# Side-chain changes in a minibinder for ribosomal-protein-serine acetyltransferase

The target is a bacterial ribosomal-protein-serine acetyltransferase.

Target sequence: MNLTTERCIIRSFAEDDWQDVYAYTSDPEVMKYIPEGVFSKENAQEFVKNNRLKTAKNFAVLLKEDQICIGHIVFHSYFGEHTYEIGWVFNPAYQNKGYASEAAYAVLHHGFHTLNLHRIIATCQPENVPSWRVMEKMGMRREGYFKKCIPQGNEWWDEFYYAILQEEWFVKRA

Starting binder sequence: GKKGRLNLEDLKPSERRYVAKGMRPTAFAMEQRGATEEEVRAFLERVLDRSKTYDEAVDLLQEIMVRLQRGEDLDFILSLLN

Here is the predicted structure of the unmutated complex.
């Protein structure tokens, strides 16, 4: 995947991206809703290496201006025919500037127009308000609220389940 | 004996969460079509019993969801792993 937006490039990881990835994935606040938690340097290197393969599920989001990796998009096949999952993790320095929405929109556009996907889903914790606000801004609908469905240490997390259909995407953009 | 049953505790945290993400929509779809909570749990346990690896569990859950989406008979779907 190689997409260009007004301000961003979304592409496969390059080996040297691991340093920028480490900068935000080592932050506990960034990673608090991520099951693996914070990354070590070795975790960031392995993450980038694994996501340079043909089976990559994560894609770098770079600023055009300075070529810094400011976050990543999760985008891969999900359960069901022609169905993908989308997600994102962004460096706090680049949050609340519309980058997540801009990148996510481009990926949804790619999924519906180029990959001819039927459905794209996204999940998050209800407490992750910025994340589901981006989902709603893109026109995704909350299809589920699963109470205490994710075991996390000594806790059980809730989960919101959002989706958008190809037909909904085209109607809104007609 | 102990077949290659997938133990969720042996998976990476993200893998365990992803399997759960496949199980939850599948369970909901089955219940909407009249499966009891007990039938859904028994079926999902059989998915784990028949899976030796993470990839096998994901493939089985994908197959089940596709069949549900295509409107295949629920009793048939419930019987697939008997």
């Amino acid at each position: 995947m190689n997409l260009t937006t007004e301000r961003c490039i979304i592409r496969s990881f390059a080996e040297d991206d691991w340093q920028d990835v480490y900068a935000y994935t080592s932050d506990p606040e960034v990673m608090k809703y991520i099951p693996e938690g914070v990354f070590s340097k070795e975790n960031a290197q392995e993450f980038v290496k694994n996501n340079r393969l043909k089976t990559a599920k994560n894609f770098a989001v770079l600023l055009k201006e300075d070529q810094i990796c400011i976050g990543h998009i999760v985008f891969h096949s999900y359960f069901g025919e022609h169905t993908y999952e989308i997600g994102w993790v962004f460096n706090p320095a680049y949050q609340n500037k519309g980058y997540a929405s801009e990148a996510a929109y481009a990926v949804l556009h790619h999924g519906f127009h180029t990959l001819n996907l039927h459905r794209i889903i996204a999940t998050c914790q209800p407490e992750n308000v910025p994340s589901w606000r981006v989902m709603e801004k893109m026109g995704m609908r909350r299809e589920g609220y699963f109470k205490k469905c994710i075991p996390q240490g000594n806790e059980w997390w809730d989960e919101f389940y959002y989706a958008i259909l190809q037909e909904e995407w085209f109607v809104k953009r007609a | 004996g102990k077949k290659g049953r997938l133990n969720l505790e042996d998976l990476k945290p993200s893998e365990r969460r992803y399997v759960a993400k496949g199980m939850r929509p599948t369970a909901f779809a089955m219940e909407q079509r009249g499966a009891t909570e007990e039938e859904v749990r028994a079926f999902l346990e059989r998915v784990l019993d028949r899976s030796k690896t993470y990839d096998e569990a994901v493939d089985l859950l994908q197959e089940i969801m596709v069949r549900l989406q295509r409107g295949e008979d629920l009793d048939f779907i419930l019987s697939l792993l008997n």

All structures and outcomes described here are computed, not measured.

1. The first round makes K21E in binder helix 1 and L61Y in helix 3, and the predicted effect is negative. In the starting design, Lys21 forms a salt bridge with target Glu85, hydrogen-bonds to Thr123 and lies against Glu159, while binder Leu61 touches target Phe79. The variant cannot be placed reliably on the target. A glutamate between two acidic residues is plausibly repelled, although the bulkier Tyr61 may also contribute.

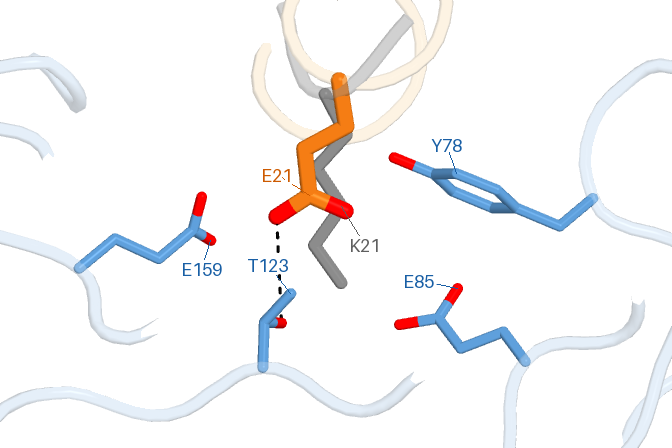
K21E, with the old side chain in gray, the new one in orange, and target Tyr78, Glu85, Thr123 and Glu159 in blue. Only one of the repeated predictions is pictured each time, with dashes for its possible hydrogen bonds; some don't hold up in repeat predictions, and the text doesn't count them.

2. Y18W with R70V, again on the starting design, is expected to hurt. Binder Tyr18, in helix 1, rests against target His76, Tyr78 and Phe79 and hydrogen-bonds to the Ser77 backbone. From helix 3, Arg70 pairs with target Glu81. No dependable model of the new complex emerges, but valine cannot keep that salt bridge, and tryptophan may be too large for the aromatic patch.

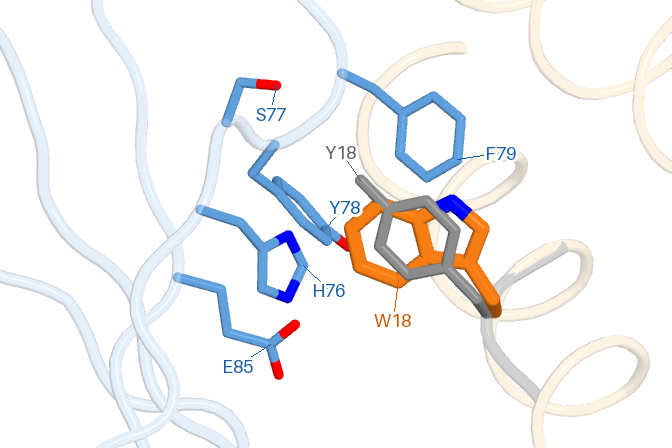
Y18W beside target His76, Ser77, Tyr78 and Phe79.

3. Combining S14Y and Y18S in helix 1 is expected to give a weaker binder, so the starting design stays. Binder Ser14 originally hydrogen-bonds to target Glu36 through both side chain and backbone. The variant's placement is uncertain. Serine at position 18 presumably gives up the ring's packing, and tyrosine at position 14 may fit poorly against the target loop.

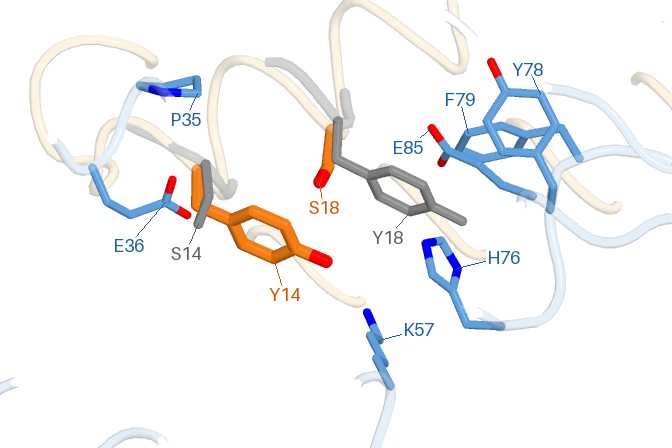
Y18S and S14Y with target Glu36, His76, Tyr78 and Phe79.

4. S14R and P25I, both in helix 1, have a strongly positive predicted effect and are carried forward. Arg14 lies against target Glu36 without the serine's hydrogen bonds, and Ile25 meets target Tyr161 as proline did. Nearby, binder Arg24 gains a hydrogen bond to the target's Cys149 backbone, and binder Phe28 reaches target Phe146. Removing a proline may make the helix more regular, but this round does not separate the two changes.

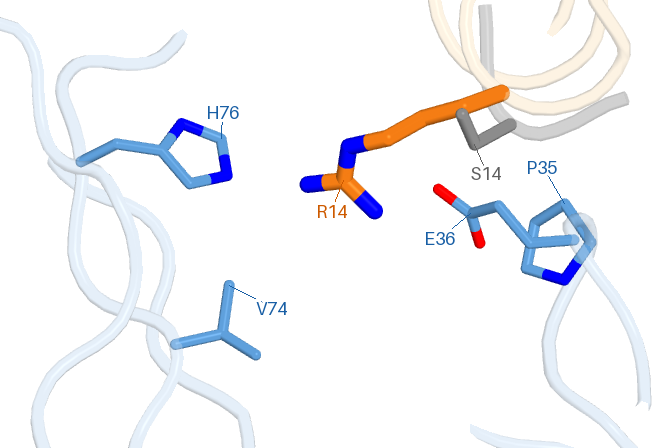
S14R near target Pro35 and Glu36.

5. With K21I and I25Y, the design is expected to be a much weaker binder than the best design so far. Ile21 touches target Ile150, Glu159 and Tyr161 but loses the lysine's bonds to Glu85 and Thr123. Binder Tyr25 adds a hydrogen bond to target Arg119, while binder Arg24 loses its polar links to target Cys149 and Glu159. The new contacts apparently do not compensate for leaving this acidic patch without the lysine.

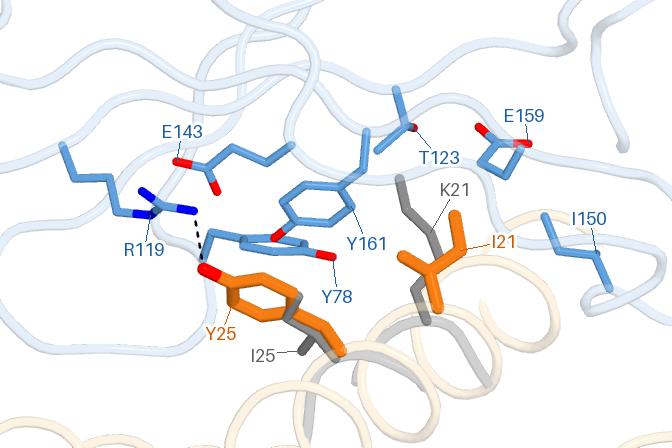
K21I and I25Y among target Arg119, Thr123, Ile150, Glu159 and Tyr161.

6. The helix 1 changes Y18F and R24I are expected to help, and both are kept. Phe18 lacks the hydroxyl that bonded to target Ser77, but it contacts His76 as well as Tyr78 and Phe79. Binder Ile24 stays against target Phe146 and Cys149 without the arginine's polar bonds, and binder Arg16 gains a hydrogen bond to the target's Pro151 backbone. Nonpolar packing seems sufficient at both changed positions.

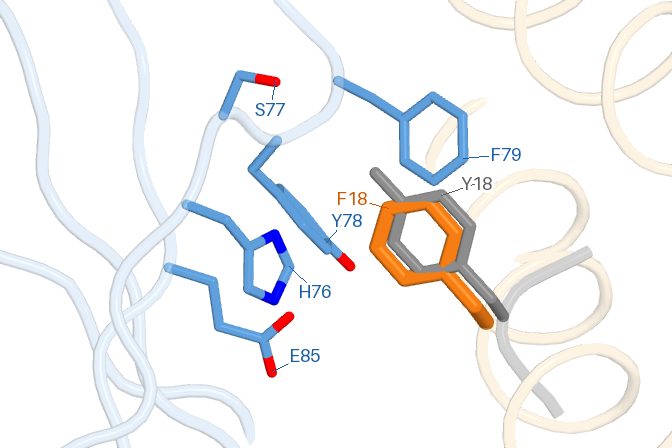
Y18F with target His76, Ser77, Tyr78 and Phe79.

7. For K12Y, in the loop before helix 1, and P13F, within that helix, the predicted effect is negative. Tyr12 leans on target Glu36, which lysine only grazed. Binder Phe13 retains contact with target Pro35 and extends to Ile150, Gln152 and Trp157, while binder Arg17 loses contact with that proline. The added contacts do not explain the result; possibly proline is better at setting the start of the helix.

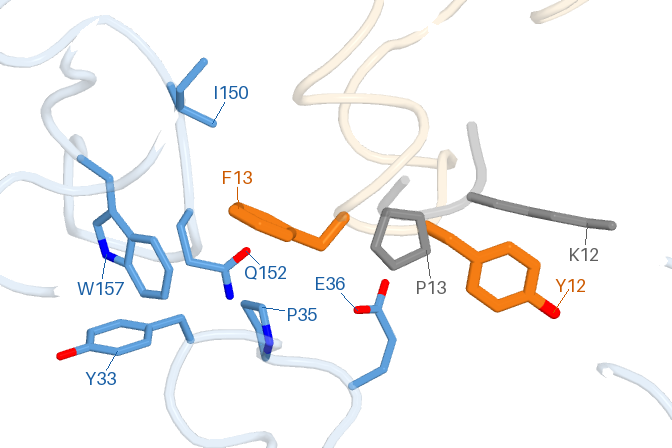
P13F and K12Y near target Pro35, Glu36, Ile150, Gln152 and Trp157.

8. K21R together with Q62N, in helix 3, is expected to hurt considerably. Arg21 keeps the bonds to target Glu85 and Thr123 and adds a salt bridge to Glu159. Binder Asn62 still hydrogen-bonds to the target's Gly80 backbone but no longer packs against that residue. Hydrogen bonds from binder Arg16 and Arg17 to target Pro151 and Thr123, respectively, disappear. The larger arginine may displace its neighbours, or the shorter amide may loosen helix 3.

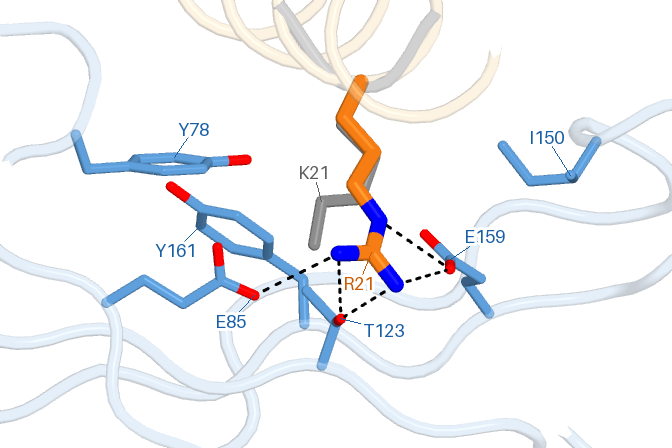
K21R among target Glu85, Thr123, Glu159 and Tyr161.

9. F18M and I25L are expected to make a far weaker binder. Met18 keeps target Tyr78 and Phe79 but loses His76, and binder Leu25 keeps target Tyr78 and Tyr161 but loses Phe79. Both replacements are hydrophobic, which suggests that shape matters here: a flat ring and a side chain branched near the backbone may cover this aromatic surface better.

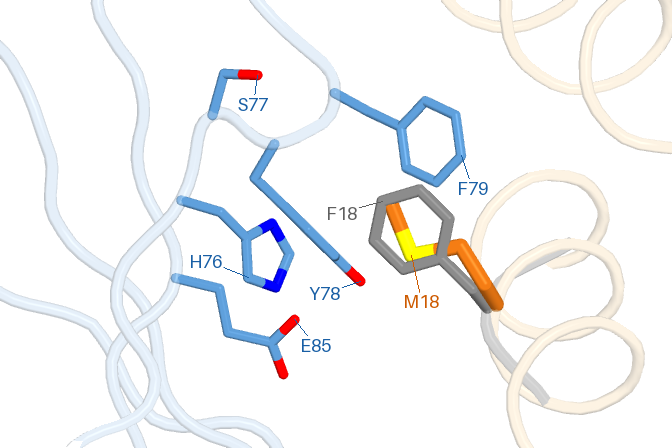
F18M beside target His76, Tyr78 and Phe79.

10. The predicted effect of G22D and I25K, both in helix 1, is strongly negative. In the best design so far, Gly22 just brushes target Phe79, and binder Ile25 sits against target Tyr78, Phe79 and Tyr161. The variant has no trustworthy bound arrangement. A likely cost is stripping water from charged groups to set them against aromatic rings.

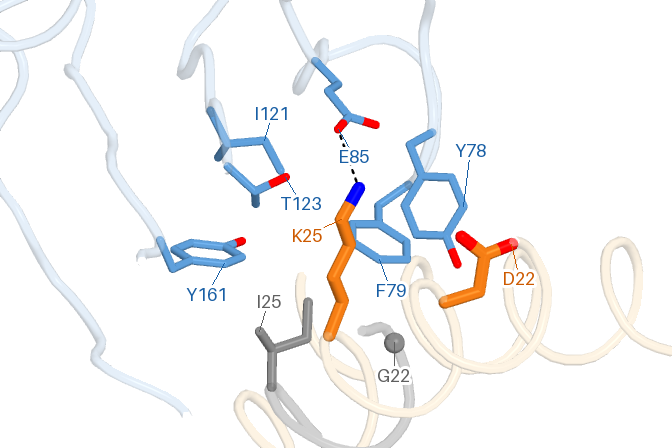
I25K and G22D with target Tyr78, Phe79 and Tyr161.

11. Pairing P13R with Q62I is expected to hurt greatly, leaving the round 6 design in place. There, Pro13 touches target Pro35 and Glu36, and binder Gln62 lies along target Phe79 and Gly80. The new contacts cannot be modelled with confidence. Isoleucine has no amide to bond to the Gly80 backbone, and replacing proline may again disturb the start of helix 1.

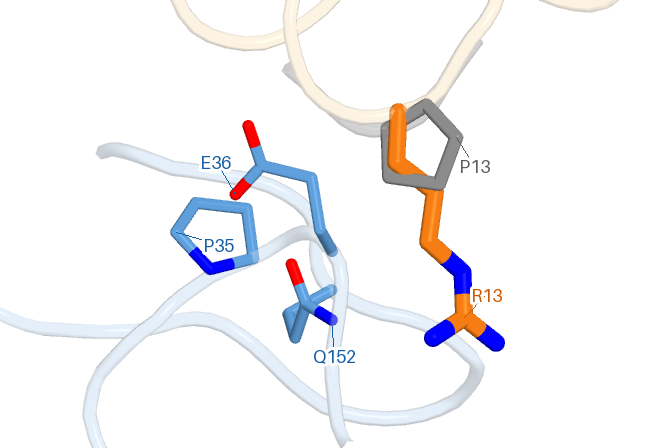
P13R near target Pro35, Glu36 and Gln152.

12. R17H and F28R, in helix 1, are expected to yield a stronger binder, which becomes the best design so far. His17 remains against target Pro35 and Ile150, and a hydrogen bond to Glu159 replaces the arginine's salt bridge there and its bond to Thr123. Binder Arg28 preserves contact with target Phe146 and adds a hydrogen bond to the Glu143 backbone. That combination of packing and polar reach may help, though either change could be responsible.

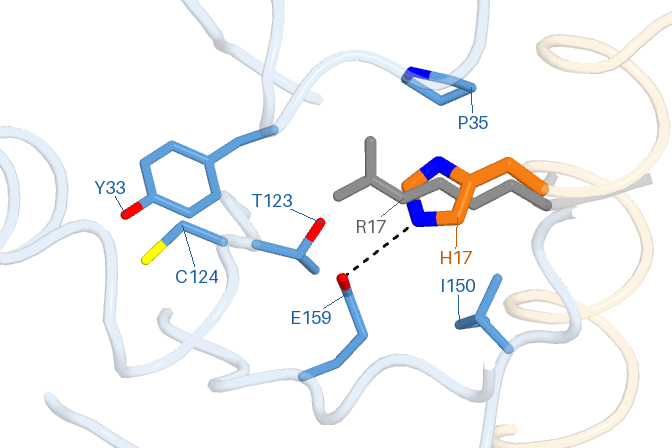
R17H among target Pro35, Thr123, Ile150 and Glu159.

13. R16Q and I25V, also in helix 1, leave predicted binding essentially unchanged and are not adopted. Gln16 loses the hydrogen bond to target Pro151, while binder His17 trades its bond to target Glu159 for bonds to Pro151 and Gln152, perhaps compensating. Binder Val25 gives up target Tyr78 but holds Phe79 and Tyr161. Unlike leucine, valine shares isoleucine's branching near the backbone, which may explain why it is tolerated.

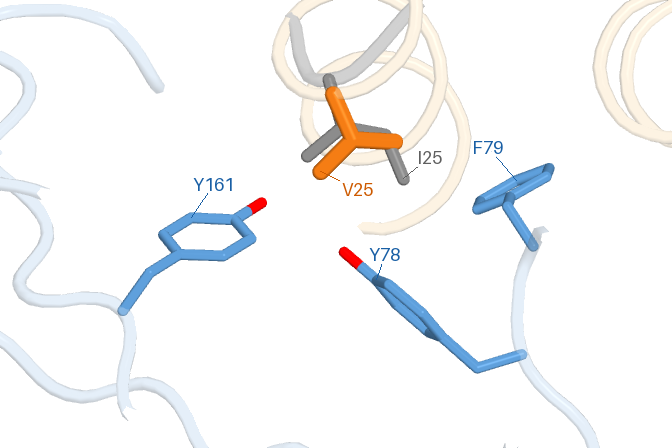
I25V with target Tyr78, Phe79 and Tyr161.

14. For R14S with M23Q, the predicted effect is about neutral, and the round 12 design stays. Ser14 replaces a salt bridge to target Glu36 with hydrogen bonds, and binder Arg16 loses hold of target Pro151. Position 23, in helix 1, makes no consistent contact before or after. The tolerance for serine suggests that P25I supplies most of the gain in round 4, although it is never tested alone.

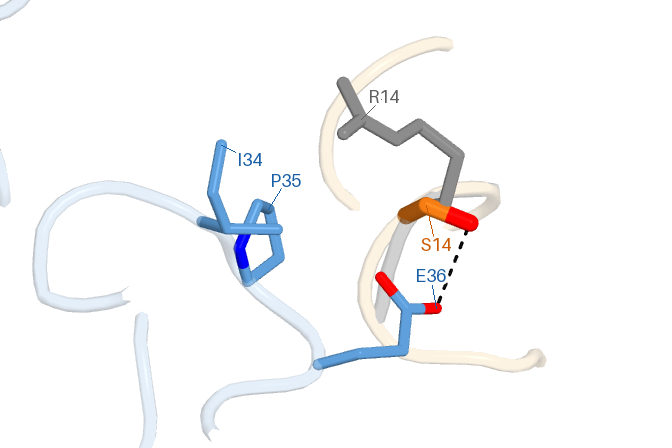
R14S beside target Ile34, Pro35 and Glu36.

15. R16G and R28H are expected to weaken binding. Gly16 abandons target Pro151, and binder His28 loses the bond to target Glu143 and scarcely reaches Phe146. Binder His17 shifts from target Glu159 to Gln152 and Trp157. Both replacements are probably too short to maintain the arginines' contacts, and glycine may also destabilize the helix.

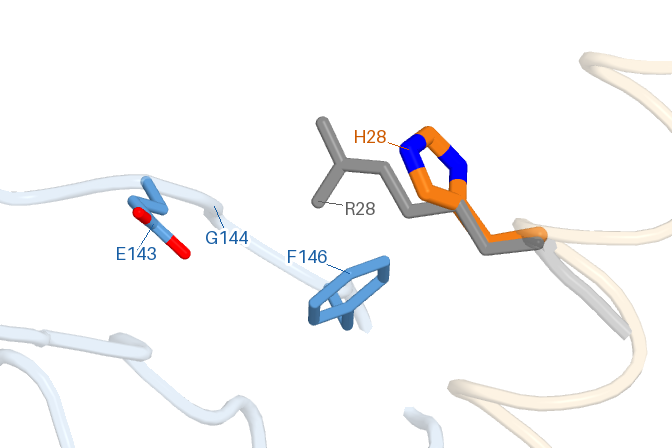
R28H near target Glu143, Gly144 and Phe146.

The best design overall comes from round 12. It carries S14R, R17H, Y18F, R24I, P25I and F28R, has a confidently modelled interface, and is expected to be a much stronger binder than the starting design.

Final binder sequence: GKKGRLNLEDLKPRERHFVAKGMIITARAMEQRGATEEEVRAFLERVLDRSKTYDEAVDLLQEIMVRLQRGEDLDFILSLLN

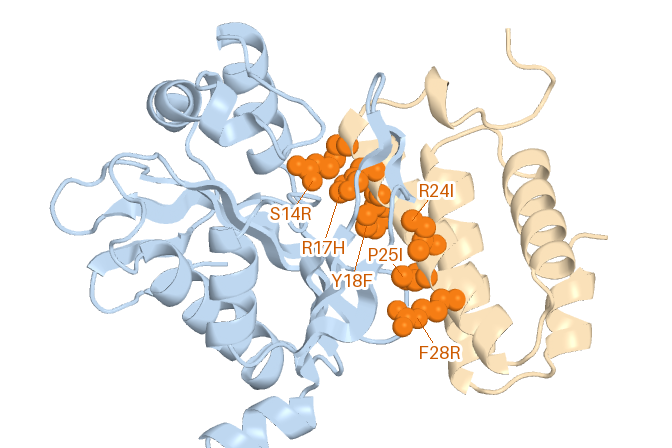
The final complex, with the target in pale blue, the binder in pale orange and side chains that differ from the start as orange spheres.

Because the changes come in pairs, preferences at single positions are inferences. In binder helix 1, the predictions favor lysine at 21 for target Glu85 and Thr123, flanked by phenylalanine at 18 and isoleucine or valine at 25 for the target's His76, Tyr78, Phe79 and Tyr161. They also favor histidine at 17 near target Glu159, isoleucine at 24 against target Phe146, and arginine at 28 reaching the target's Glu143 backbone. Proline suits position 13, and either arginine or serine at 14 can engage target Glu36.

In helix 3, the favored designs retain Val58, Leu61 and Met65 as a nonpolar face on target Phe79, with binder Gln62, Gln69 and Arg70 bonding to target Gly80 and Glu81. The predictions disfavor replacing Lys21 (even with arginine), enlarging or removing the ring at 18, placing charges at 22 and 25, and shortening 16 and 28 together.